How can a small protein hold a surface where acidic side chains lie beside greasy ones? Carboxylates are costly to strip of water unless they find a partner, while hydrophobic groups favor being covered. This site on a Paramecium phospholipase/carboxylesterase/thioesterase domain-containing protein presents both.

The target sequence: MLSLKEVIPALTKDFTQGITRVDKHIYIQPKKEHKYTFIWMHGLEDVPDSFLAGFNNPELNPFDHQTTKVILLCAPVRPLTKNKGEMMTSWYDIMIPNWKQFWGIKSDKELWGVDQAIESRNFIWSLIDQEPIPKKNIFIGGFSQGCCMSLLAGLGYKESLGGILGNSGYLFPFTEIKNKTPIQILHGEEDEVIPYEFAEKSIQPLLKLENNLQFIKLKGIEHAMMLDNFKLMKEFVAKHLS

The starting design, a helical minibinder of 68 residues: LTPKEQRLLRLEKTYNIYKGGYNKVAATNPTGKKDKKQVAVLLEYYALQMEETQKIIDETKEEIKAAQ

Nothing here is measured in a lab: every structure and every effect is a computed prediction. Each step makes one swap in the binder and compares the variant with the incumbent, the best design so far.

## Step 1: Y45Q

Does Y45Q increase binding, decrease it or leave it unchanged? Predicted binding is about unchanged, so the starting design stays. Y45, on the binder's second helix, rests against target A53, G54, L60 and F230 and hydrogen bonds to the backbone of M225. Glutamine keeps no steady contact, but the binder also adopts a different pose, so the tie says little about the ring's worth in the original one.

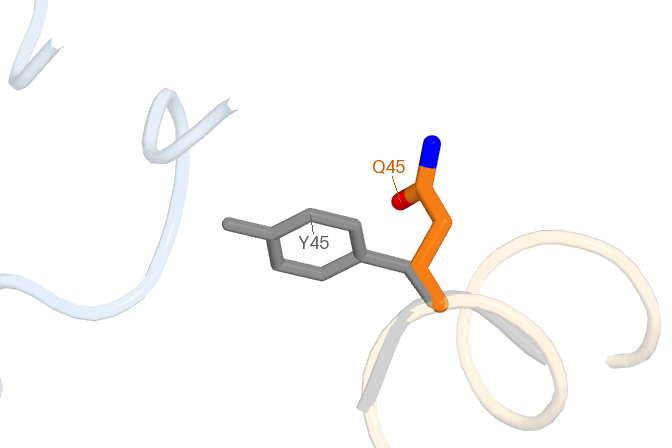
Y45Q, with the old binder laid onto the new pose, the old side chain gray and the new one orange; target residues, otherwise blue, are too distant to be drawn. Here and below, any dashes link polar atoms that lie close in one sampled model; the text goes by what most predictions agree on, which may be fewer bonds.

## Step 2: E52Q

After E52Q, does the binder hold the target more or less avidly? Far more avidly, the prediction says, and this variant becomes the incumbent. On the second helix, E52 only grazes target S50, whereas Q52 lies against it and forms a hydrogen bond. The pose shifts, adding a hydrogen bond from binder R7 to the backbone of target E45 and a salt bridge from binder K37 to target E59. A neutral amide probably suits this acidic neighborhood better than another carboxylate.

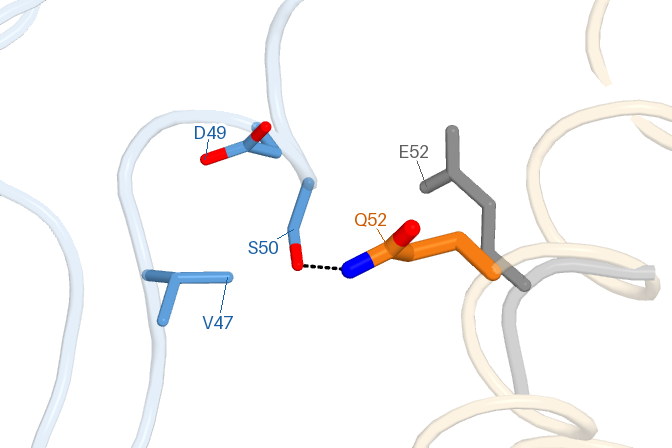
E52Q with target V47, D49 and S50.

## Step 3: K4A

Is K4A predicted to strengthen or weaken binding? It is predicted to weaken it greatly, and lysine stays. In the incumbent, K4 on the first helix forms a salt bridge with target E45 and leans on E86. With alanine, the binder cannot be placed confidently, which suggests that the long, positive side chain helps anchor it.

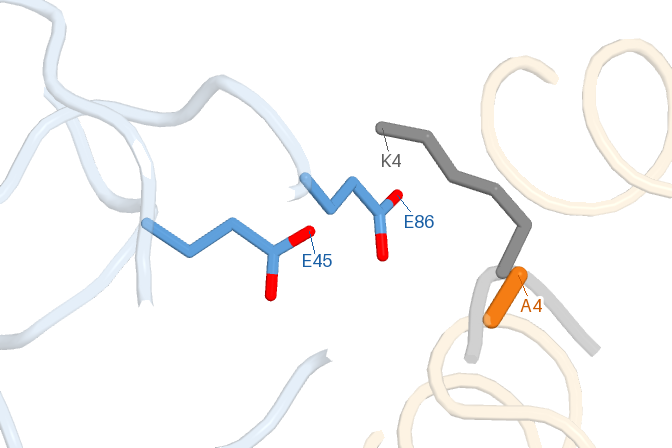
K4A with target E45 and E86.

## Step 4: L48F

Does binding rise, fall or hold with L48F? Computed binding falls sharply, so leucine remains. L48, on the second helix, fits against target I8 and A53. Phenylalanine meets target V7, S50 and A53, but binder Q52 loses its hold on S50 and binder R7 loses its hydrogen bond to the target backbone. The bulkier ring seems to unsettle the fit elsewhere.

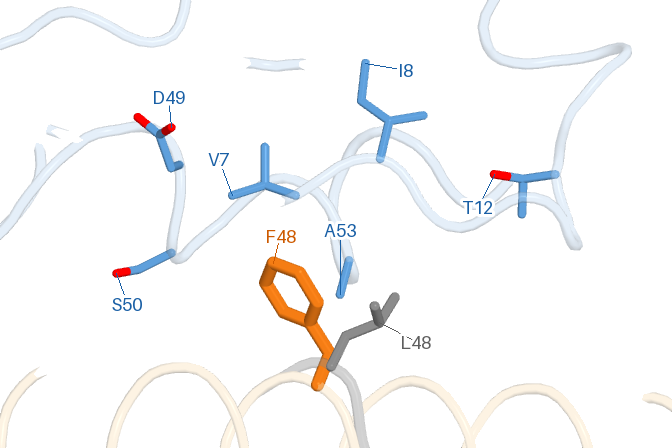
L48F with target V7, I8, T12, D49, S50 and A53.

## Step 5: A40V

With A40V, is the binder more avid or less? Apparently neither; modelled binding looks unchanged, and the incumbent stands. On the second helix, A40 brushes target L11, while valine settles on target L2. Binder Y45 and Y46 gain contact with target L227 as binder K37 stops packing against target E59, changes that may offset each other.

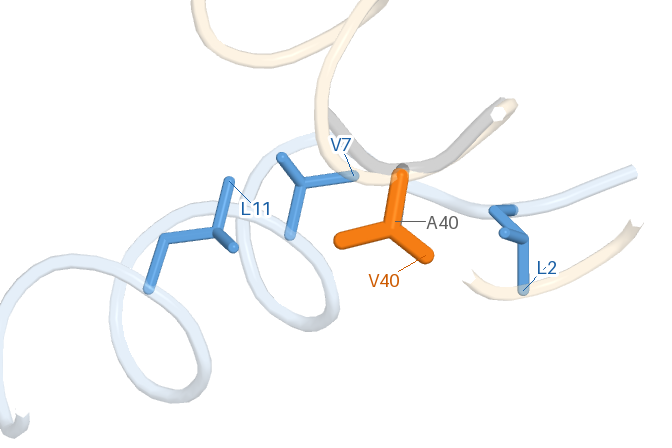
A40V with target L2, V7 and L11.

## Step 6: K13N

Should we expect K13N to strengthen or weaken binding? It is predicted to weaken it severely, and the swap is dropped. K13, on the first helix, forms salt bridges with target E192 and E222. Asparagine leaves the binder's placement uncertain, probably because it has neither the charge nor the reach to serve this acidic pair.

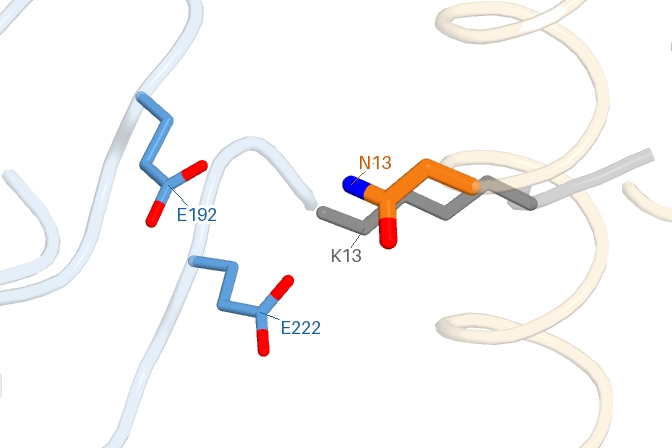
K13N with target E192 and E222.

## Step 7: I56F

Is binding increased, decreased or unchanged by I56F? Predicted binding is increased, and the swap joins E52Q in the incumbent. On the second helix, I56 skims target D46 and S50, while phenylalanine rests against D46. Binder R10 gains contact with target V193, although binder Q52 loses its hydrogen bond to S50 and binder E63 nears the like-charged target E86. The added packing apparently outweighs those costs.

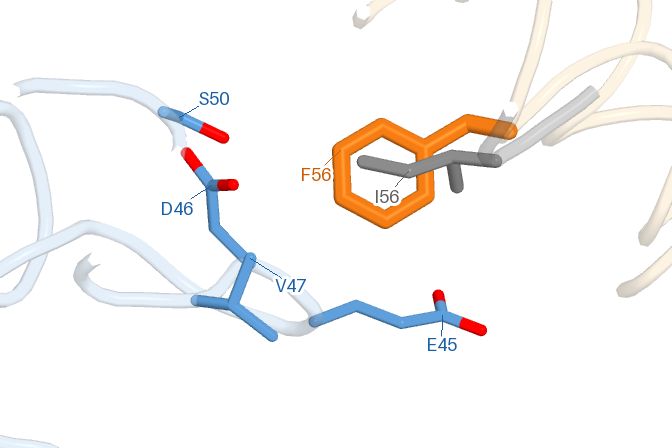
I56F with target E45, D46, V47 and S50.

## Step 8: L42N

After L42N, does the binder grip more or less avidly? More avidly, by prediction, so this swap is carried forward too. Both side chains reach from the second helix to target L227. Elsewhere, binder Y22 and L43 now meet target L4 and L2 respectively, and binder E63 no longer sits close to target E86. The benefit may be indirect, since the local contact does not explain it.

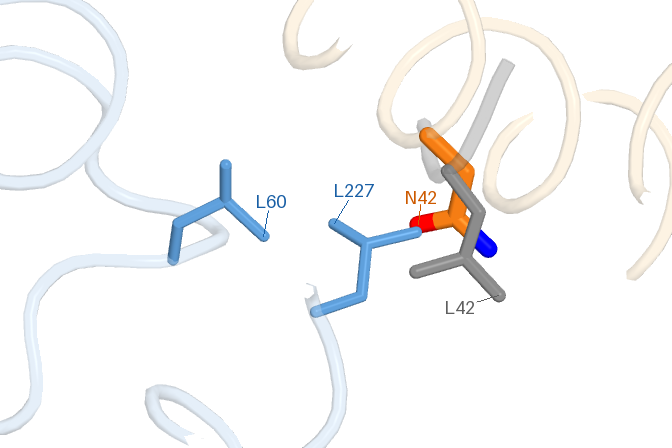
L42N with target L60 and L227.

## Step 9: N23E

Is the N23E variant predicted to bind more strongly or more weakly? Neither, and asparagine stays. At this first-helix position neither side chain has a lasting target contact, so the new charge presumably has little to act on.

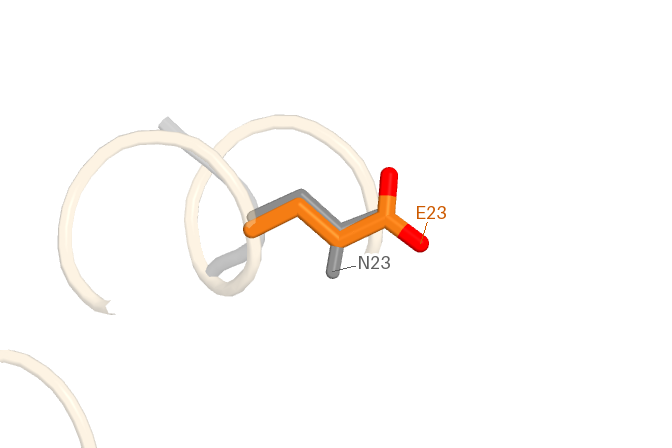
N23E, with no target residue near enough to draw.

## Step 10: K37R

Does K37R raise binding, lower it or leave it alone? Computed binding is much the same, and the incumbent holds. K37, on the second helix, now only grazes target E59, and arginine keeps the charge but finds no steady partner. Binder Y22 and L43 lose their contacts with target L4 and L2 at no evident cost, a caution against crediting them alone for step 8.

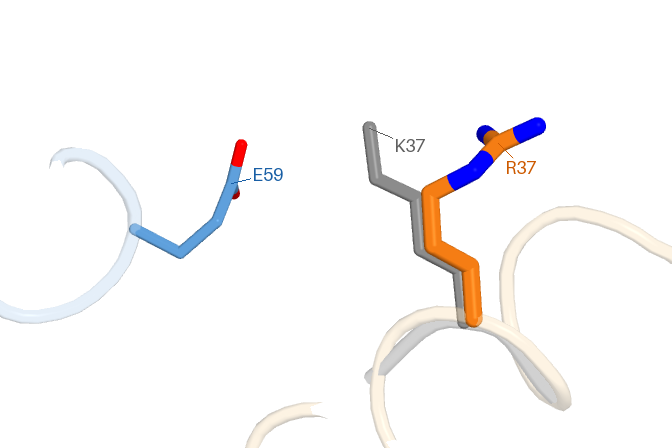
K37R with target E59.

## Step 11: A40V

On the present incumbent, does A40V make binding more or less avid? Again neither, as modelled, and alanine stays. Both side chains now merely brush target L2, so valine's extra methyl groups probably bury little surface.

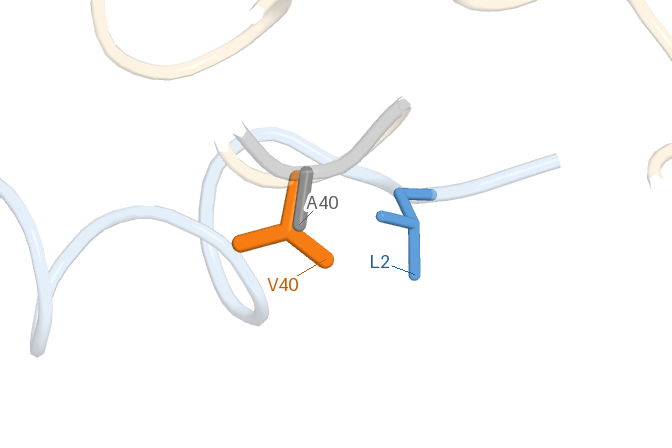
A40V with target L2.

## Step 12: G21A

Is G21A expected to strengthen or weaken binding? Neither; predicted binding holds level, and the swap is not kept. G21, in the first helix, has no steady target contact, and alanine just reaches target M226. Alanine generally favors helices, but any benefit may be cancelled as binder E44 loses a hydrogen bond to target N57 and binder E63 again approaches target E86.

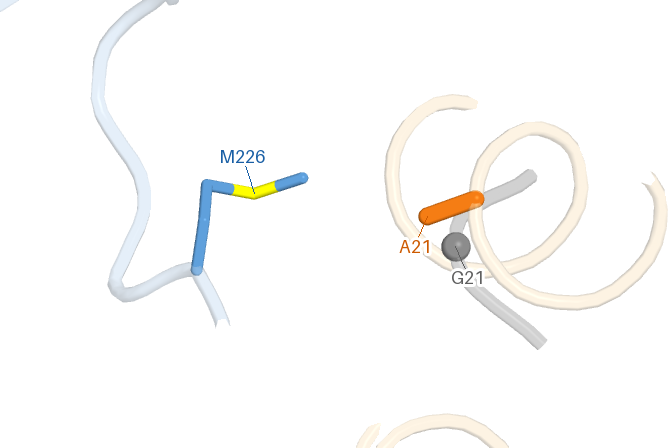
G21A with target M226.

## Step 13: N29K

Does binding go up, go down or stay put with N29K? In the prediction it stays put, as does the incumbent. Neither residue in this binder loop engages the target steadily, and the contacts of binder Y22 and L43 with target L4 and L2 lapse. Positive charge seems to offer little without a partner.

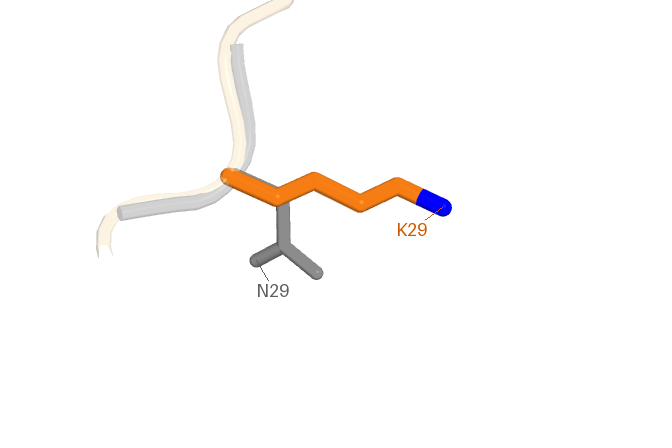
N29K, with no target residue within drawing range.

## Step 14: E51L

After E51L, is the target bound more or less avidly? Apparently neither; computed binding barely moves, so glutamate remains. On the second helix, leucine turns a glancing touch on target I8 into full contact, while binder Y22 and L43 slip off target L4 and L2. The better hydrophobic match brings no net gain.

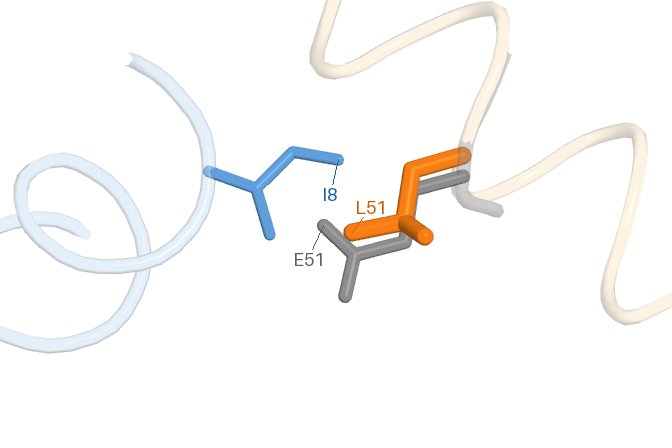
E51L with target I8.

## Step 15: Y45I

Is Y45I predicted to strengthen or weaken binding? It is predicted to weaken it greatly, and tyrosine stays. Binder Y45 here lies among target A53, G54, L60, M225, L227 and F230, hydrogen bonded to the M225 backbone. Isoleucine, shorter and lacking a hydroxyl, meets target M226 and F230 in a different pose. Glutamine also changes the pose in step 1, so tyrosine probably helps set it; that earlier tie may reflect a weaker incumbent with less to lose.

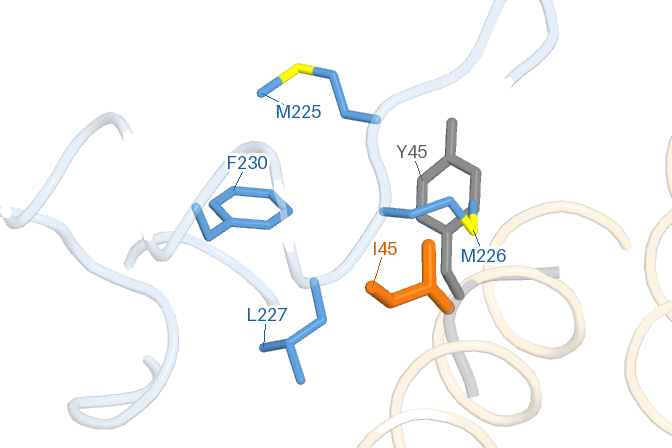
Y45I, with the old binder laid onto the new pose, beside target M225, M226, L227 and F230.

## Step 16: A47V

Does A47V increase, decrease or preserve binding? Predicted binding is about the same, and the swap is set aside. A47, on the second helix, lightly touches target L4 and I8, while valine has no steady contact. Binder L43 and E44 lose their packing against target L2 and V7 respectively, apparently at little cost.

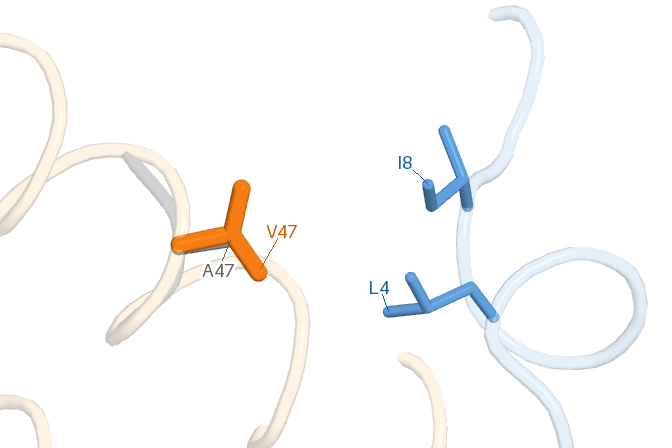
A47V with target L4 and I8.

## What the target wants

The best design of the series carries E52Q, I56F and L42N. It has a confidently modelled interface and is predicted to bind far better than the start.

Its sequence: LTPKEQRLLRLEKTYNIYKGGYNKVAATNPTGKKDKKQVAVNLEYYALQMEQTQKFIDETKEEIKAAQ

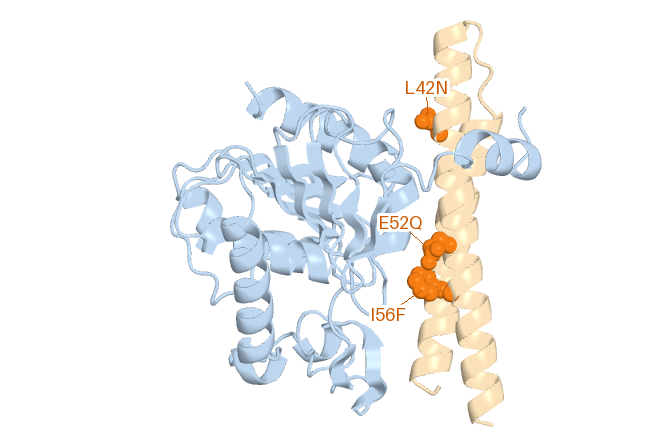
The whole final complex, with the target pale blue, the binder pale orange and the side chains that differ from the start as orange spheres.

The predictions favor long, positive side chains on the first helix, facing the target's acids: binder K4 and R7 at target E45, and binder K13 at target E192 and E222. Binder I17, Y18 and Y46 cover target M226, though no swap tests them.

On the binder's second helix, they favor tyrosine at 45, which combines hydrophobic packing with a hydrogen bond to the target backbone, and leucine at 48 against target A53. They also prefer neutral glutamine at 52 beside target S50, phenylalanine at 56 against target D46, and asparagine over leucine at 42.

They argue against trading K4 or K13 for short neutral residues, and against isoleucine at 45, phenylalanine at 48 or glutamate at 52. The swaps tried at binder positions 21, 23, 29, 37, 40, 47 and 51, at or beyond the rim of the interface, make little difference to predicted binding.